# Fitting a minibinder to a YhcH/YjgK/YiaL family protein

The binder covers a patch of strands and loops on a YhcH/YjgK/YiaL family protein from Pleomorphochaeta sp., where hydrophobic side chains lie among charged ones. All structures and outcomes here are computed, not measured.

Target: MISTSLPVIEKQPWLAKPLKKALEFLRDNDLKQLEAKTYEINGKDMFAQVIDFETADRENIKPESHIKYIDLQYLVTGEEKLGFLTNNNEYSYDEYIEERDLCLYNRSFDNESFTIANPSSINLFFPNDIHMPGIKVNSKMELRKIVIKISVEYFNKNYF

Starting binder: RLSEPDLEIIANPYALYLRRRANDPNMPDPFDYLRRKYRDLRGYSDEELEELIEELEDLIEEFGGDKHFPF

Modelled complex:
Amino acid sequence: MISTSLPVIEKQPWLAKPLKKALEFLRDNDLKQLEAKTYEINGKDMFAQVIDFETADRENIKPESHIKYIDLQYLVTGEEKLGFLTNNNEYSYDEYIEERDLCLYNRSFDNESFTIANPSSINLFFPNDIHMPGIKVNSKMELRKIVIKISVEYFNKNYF
Amino acid sequence: RLSEPDLEIIANPYALYLRRRANDPNMPDPFDYLRRKYRDLRGYSDEELEELIEELEDLIEEFGGDKHFPF
């Protein structure tokens, strides 16, 4: 898991090519004016989901992870709390929904860590990063976020 | 036409809309809401929107309302 912001990460000289391409999508579009739907960046290798929703209480958020895709999450408007684990290699998912590349966990964890996302926040979740997105900070509010899915296979083949 | 991933994207806002409409008589009806909010739905017939609403309601019921659709 990496937590940073767009103005910081885009200036890093070590960025993999797929990450640069994902950040270009964020800069090349008027993100507040996009329709809430899926946009292909590089076919099934990389696509963006423009998502609007209301934040929720932690007890109403199931922890999740992914197997085939890296999540690059970018907050456009609003605020959310993002839960994650810093030691999650020992936990097994309870359900895998292959069509969505979605692992679900029917529990909470004693070692949950949290970060607050604001507009321009970037949070990267790699495969096996267990995370709890969409938690209210103070009160429930509407947000817009972009989730860019990057195929791990594509990422590894096109790093340089 | 909407793909299945795009149905999931619309379902969360639609569930929020339904909750607000239940408490606010000034909220637009579901057809007007969907056509105003989503440009791609403006070309749908009333019958196509009725089918879409059934699919959205089925998705919302499937998750039981304890979480919005994860991504």
């Amino acid at each position: 898991m990496i937590s940073t912001s767009l103005p910081v990460i885009e200036k890093q000289p070590w960025l993999a090519k797929p990450l640069k391409k994902a950040l270009e999508f964020l800069r090349d579009n008027d993100l507040k004016q996009l329709e809430a739907k899926t946009y292909e960046i590089n076919g099934k290798d990389m696509f963006a989901q423009v998502i609007d929703f209301e934040t929720a209480d932690r007890e109403n958020i199931k922890p999740e992870s992914h197997i085939k895709y890296i999540d690059l999450q970018y907050l456009v408007t609003g605020e959310e709390k993002l839960g994650f684990l810093t030691n999650n290699n020992e936990y097994s998912y309870d359900e895998y929904i292959e069509e969505r590349d979605l692992c679900l966990y029917n529990r909470s964890f004693d070692n949950e860590s949290f970060t607050i996302a604001n507009p321009s926040s970037i949070n990267l979740f790699f495969p096996n990063d267990i995370h709890m997105p969409g938690i209210k900070v103070n009160s429930k509010m509407e947000l817009r976020k972009i989730v860019i899915k990057i195929s791990v296979e594509y990422f590894n083949k096109n790093y340089f | 036409r909407l793909s299945e991933p795009d149905l999931e994207i619309i379902a969360n806002p639609y569930a929020l809309y339904l909750r607000r409409r239940a408490n606010d008589p000034n909220m637009p009806d579901p057809f007007d809401y969907l056509r105003r909010k989503y440009r791609d739905l403006r070309g749908y017939s009333d019958e196509e929107l009725e089918e879409l609403i059934e699919e959205l309601e089925d998705l919302i019921e499937e998750f039981g309302g304890d979480k919005h659709f994860p991504f």

Each trial alters the reference, the best design so far. Residues belong to the binder unless marked as the target's.

## Trial 1: E8→Y, Y44→W

E8, in helix 1, forms a salt bridge with target R100; loop residue Y44 has no lasting target contact. Is predicted binding lost?

Prediction: No, it's gained, and both replacements enter the reference. Y8 rests against target R100, perhaps favoring ring–arginine contact over charge pairing. W44 stays off the interface but could contribute.

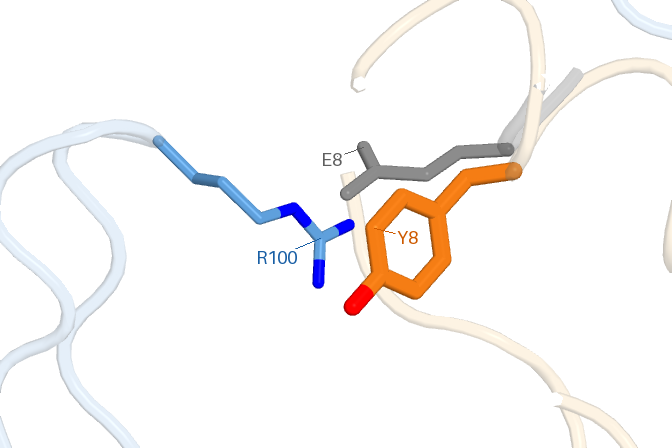
E8→Y beside target R100, with old side chains gray, new ones orange and target residues blue. Here and below, any dashes link polar atoms that lie close in one sampled model; some don't hold up in repeat predictions, and the text doesn't count them.

## Trial 2: Y8→F, D40→A

Y8 touches target R100. Loop residue D40 pairs with target K37, and its backbone hydrogen-bonds to the like-charged target E35. What happens to predicted affinity?

Prediction: It is about unchanged, so the reference stays. F8 keeps the ring contact and A40 the backbone bond. Losing attraction and repulsion together may balance out.

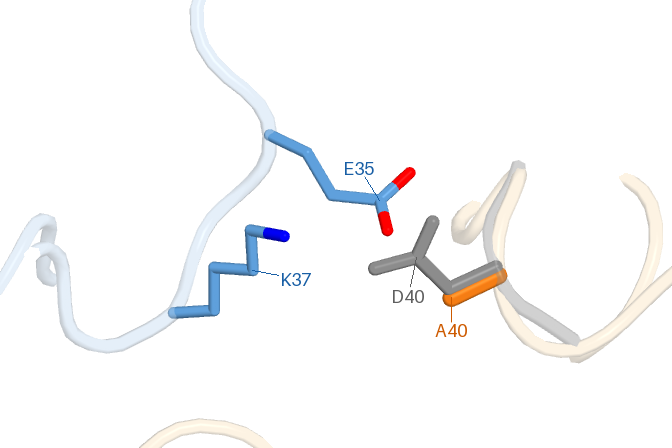
D40→A near target E35 and K37.

## Trial 3: Y8→A, L16→I

Y8 meets target R100, while L16, also in helix 1, meets target E54 and E142. Is this variant a predicted improvement?

Prediction: No, a step backward. A8 only grazes target R100, and I16 loses target E142. Either loss of packing could be responsible.

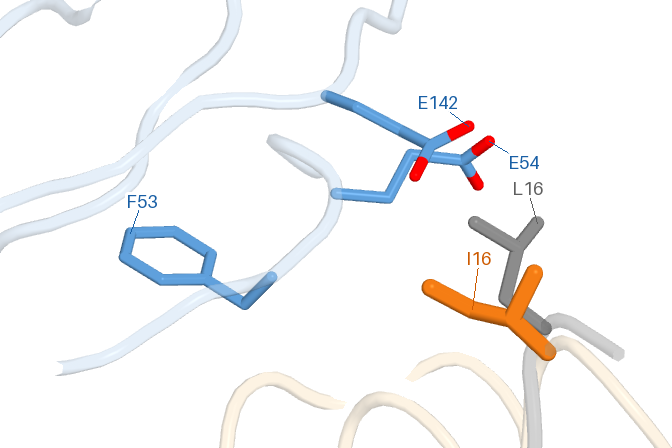
L16→I near target F53, E54 and E142.

## Trial 4: I9→V, P13→L

In helix 1, I9 nestles against target A36, K37 and Q49, and P13 against target D52. Would these replacements make the binder better?

Prediction: Probably not; it looks far worse. V9 retains only target Q49, L13 meets target A36 instead, and D6 leaves target K37. The helix may sit differently.

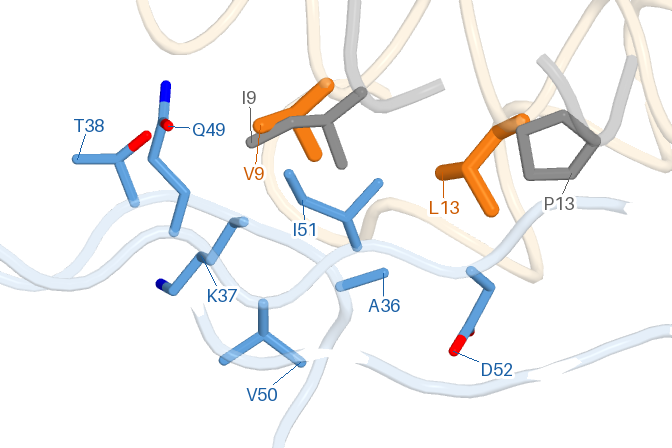
I9→V and P13→L along target A36–T38 and Q49–D52.

## Trial 5: I9→G, F71→L

I9 contacts target A36, K37 and Q49. Terminal F71 lies against target I51, its backbone bonding to target H66 and K149. How is predicted binding affected?

Prediction: Very negatively, with no reliable placement of the binder. Both hydrophobic side chains shrink, and glycine may also loosen the helix.

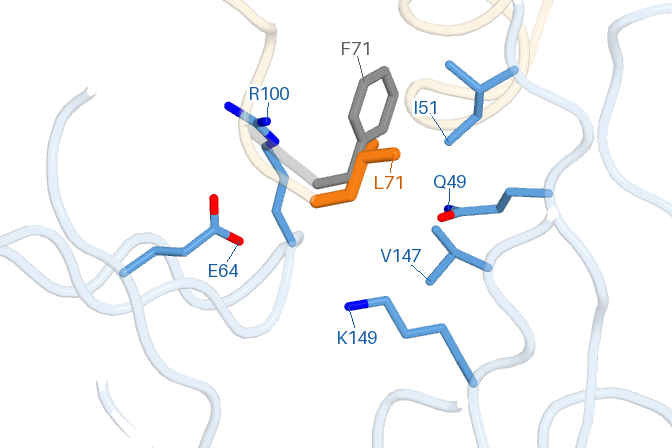
F71→L near target Q49, I51 and K149.

## Trial 6: E4→Q, D40→P

E4, in helix 1, brushes target E99; D40 engages target E35 and K37. Should this count as a predicted gain of binding?

Prediction: No, it loses heavily. Neither new residue holds the target, and F71 loses its bond to target H66. Unlike the tolerated alanine, proline lacks a backbone NH, a plausible cause, though Q4 may contribute.

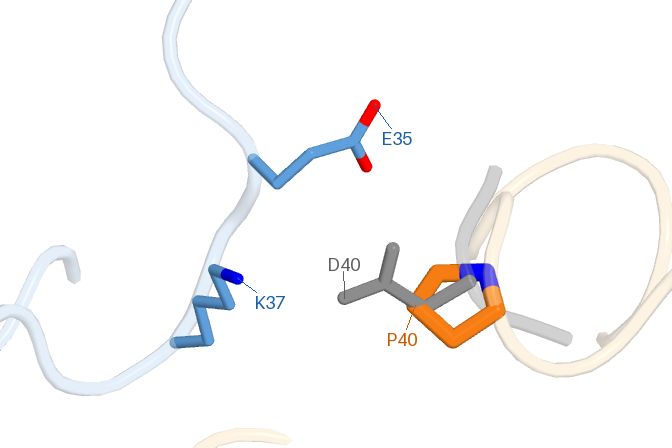
D40→P near target E35 and K37.

## Trial 7: P13→V, R20→Y, D40→Q, D66→Y

P13 touches target D52, and R20, in helix 1, pairs with target E142. D40 pairs with target K37, while loop residue D66 skims target A56 and N60. Is predicted binding lost?

Prediction: Yes, it declines sharply, leaving the binder's position uncertain. Removing salt bridges may matter, but no replacement can be singled out.

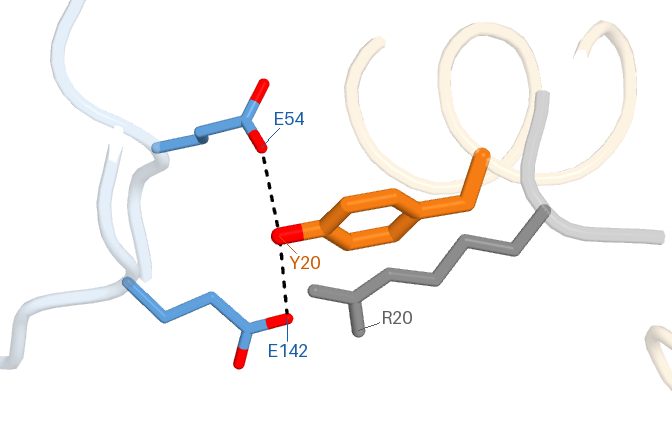
R20→Y near target E54 and E142.

## Trial 8: D6→M, I9→K, R20→E, D40→S

D6, in helix 1, hydrogen-bonds to target T38. I9 and D40 contact target K37, and R20 pairs with target E142. What happens to predicted affinity?

Prediction: It falls steeply, and no dependable complex emerges. In the old arrangement, K9 and E20 would face like charges, and M6 could not reproduce aspartate's hydrogen bonds.

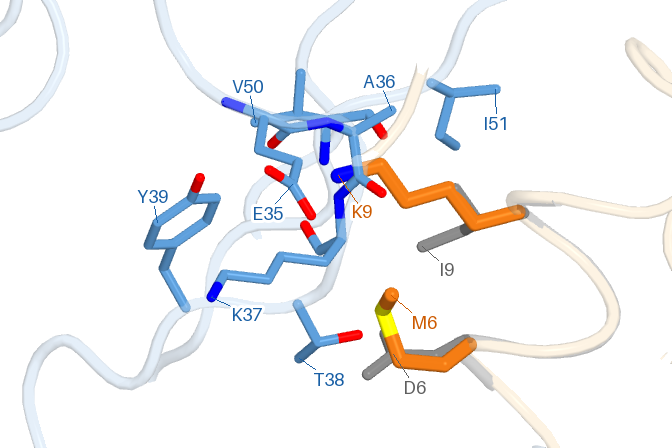
I9→K and D6→M near target E35–Y39, with the variant laid onto the earlier design's pose.

## Trial 9: L56→M, H68→P

L56, in helix 3, lies off the interface. Loop residue H68 touches target F53 and I61 and shares a backbone bond with target N60. Is this variant a predicted improvement?

Prediction: Yes, and it becomes the reference. P68 gives up that bond but adds target A56 to its contacts. Proline may suit this hydrophobic patch and stiffen the tail, though M56, still making no contact, could also help.

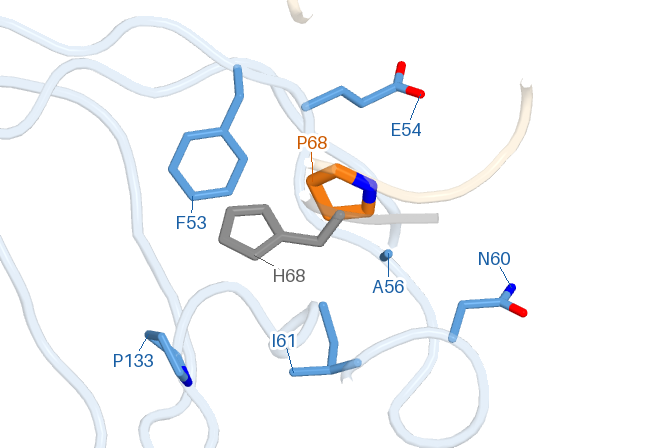
H68→P near target F53, A56, N60 and I61.

## Trial 10: P5→D, N12→S, G65→P, K67→R

In helix 1, P5 grazes target T38 and Q49, and N12 touches target F53. In the tail, G65 has no lasting partner and K67 meets target N60. Would these replacements make the binder better?

Prediction: Probably, yes; all are carried forward. D5 bonds to target Q49 and pairs with target R100, while S12 bonds to target D52's backbone. P65 and R67 add no partners, so the new polar links are a plausible explanation.

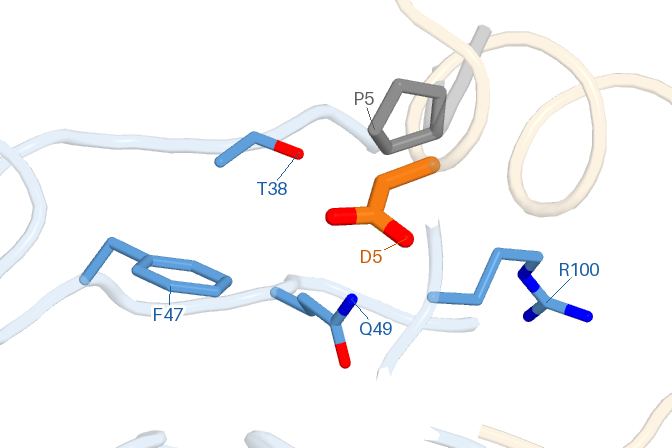
P5→D near target T38, F47, Q49 and R100.

## Trial 11: I9→A, K37→Y, P70→Y, F71→M

I9 contacts target A36, K37 and Q49; the binder's own K37, in helix 2, brushes target E35. In the tail, P70 meets target L102 and L104, and F71 target I51. How is predicted binding affected?

Prediction: Very negatively. A9 keeps only target K37, and M71 abandons target I51 for neighbors including target F53. Y70 adds target E64, and Y37 changes little. The new contacts apparently cannot compensate for the lost fit.

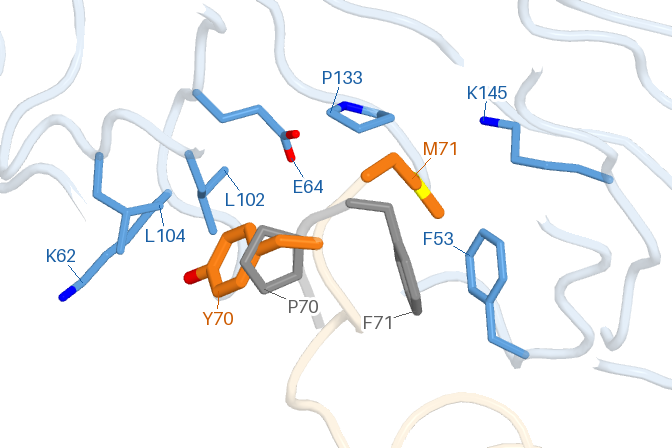
F71→M and P70→Y near target F53, E64, L102 and L104.

## Trial 12: P13→S, A15→K

In helix 1, P13 now just grazes target D52, and A15 has no lasting target contact. Should this count as a predicted gain of binding?

Prediction: Yes, it gains, becoming the reference. S13 lightly touches target A36 and D52, and K15 stays clear, but L16 gains target D52 and F53. The helix may settle more closely.

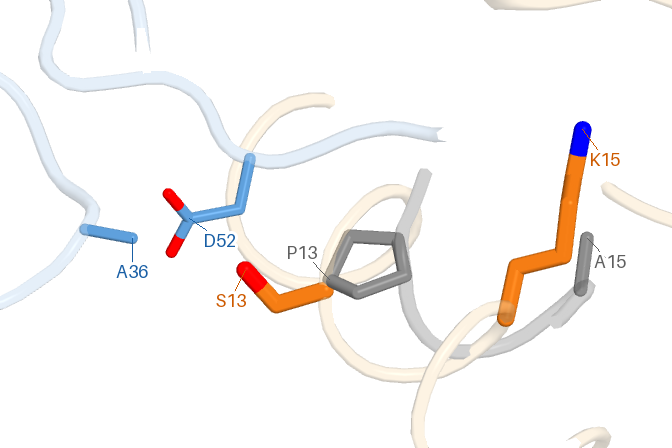
P13→S and A15→K with target A36 and D52.

## Trial 13: D29→S, R39→E

Both sit in loops: D29 away from the target, R39 bonding through its backbone to target E35. Is predicted binding lost?

Prediction: No, it's preserved, and the reference stands. S29 remains uninvolved. E39 brings like charges together but keeps the backbone bond, which may matter more.

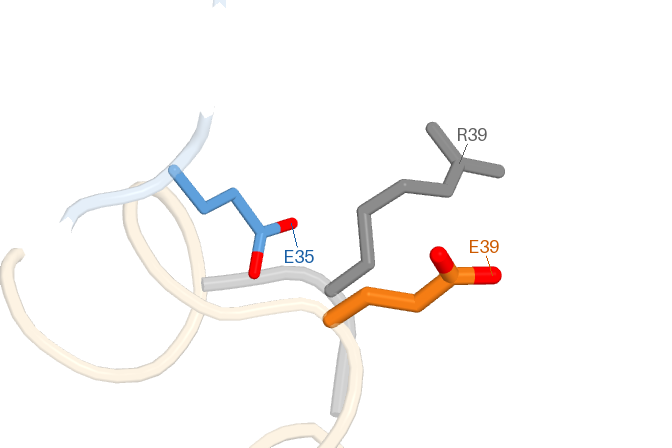
R39→E beside target E35.

## Trial 14: I10→V, R39→E

I10, in helix 1, skims target A36; R39's backbone bonds to target E35. What happens to predicted affinity?

Prediction: It stays about level, and neither replacement is kept. Both contacts survive, suggesting that these side chains carry little of the interface.

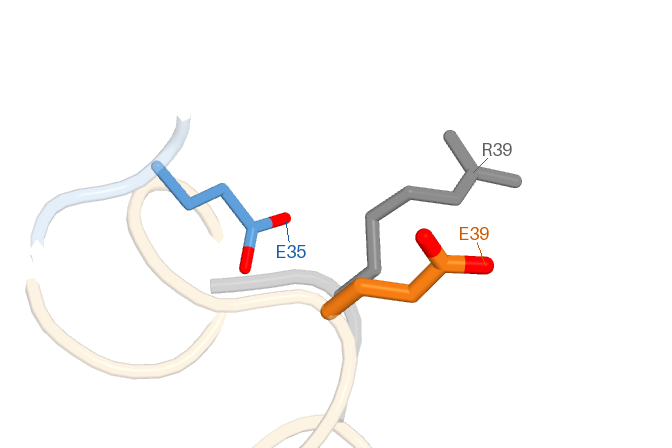
R39→E next to target E35.

## Trial 15: R20→W, Y38→F

R20 pairs with target E142, and loop residue Y38 rests against target A36. Is this variant a predicted improvement?

Prediction: No, a large step backward, with no trustworthy placement. Every trial replacing R20 ends this way, implicating its salt bridge, although Y38's lost hydroxyl could matter too.

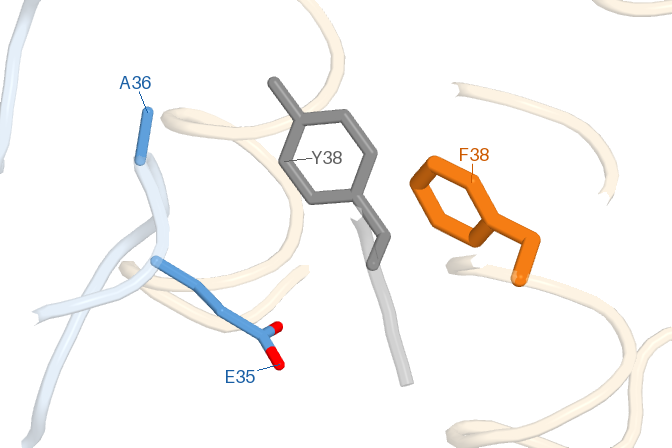
Y38→F near target E35 and A36, with the variant laid onto the earlier design's pose.

## Trial 16: E4→Y, D6→E, L16→I, R67→L

E4 touches target R100, D6 bonds to target T38, L16 spans target D52–E54 and E142, and R67 meets target N60. Would these replacements make the binder better?

Prediction: Probably not; it looks worse. Y4 adds target E99 and L67 keeps target N60, but E6 loses its hydrogen bonds and I16 loses target E54. Side-chain length and branching seem to matter here.

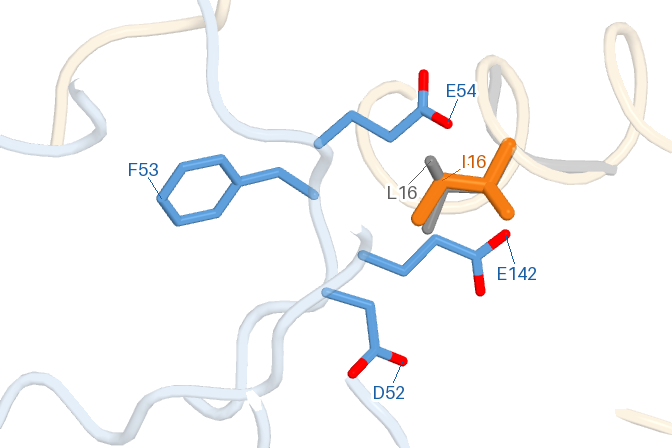
L16→I near target D52, F53, E54 and E142.

## What this target wants

The best design comes from trial 12 and is predicted to bind far better than the start.

Final binder: RLSEDDLYIIASSYKLYLRRRANDPNMPDPFDYLRRKYRDLRGWSDEELEELIEEMEDLIEEFGPDRPFPF

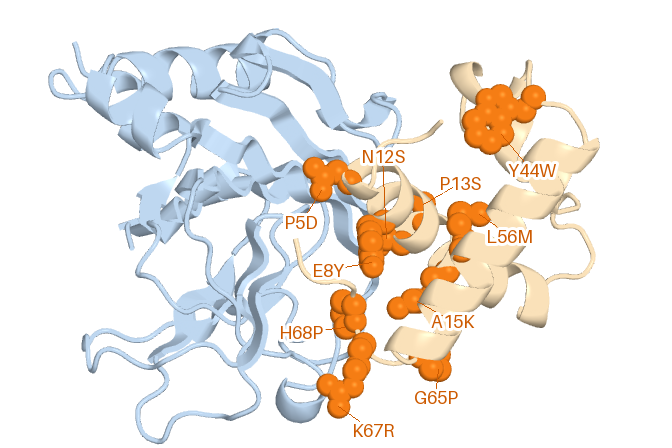
The final complex, target pale blue and binder pale orange, with side chains changed from the start as orange spheres.

Most replacements come in groups, so individual roles are inferred. Along helix 1, the predictions favor a short carboxylate at 6 for target T38, an aromatic ring at 8 against target R100, isoleucine at 9, serine at 12 for target D52's backbone, and leucine at 16. Arginines at 19 and 20 complement target E54 and E142.

In the tail, they favor prolines at 68 and 70 and phenylalanine at 71, covering target F53, I61, L102, L104 and I51. Positions 39 and 40 tolerate some side-chain changes that preserve their backbone bonds.

The predictions argue against shrinking or charging I9, switching L16 to isoleucine, placing proline at 40, and replacing D6, R20 or F71.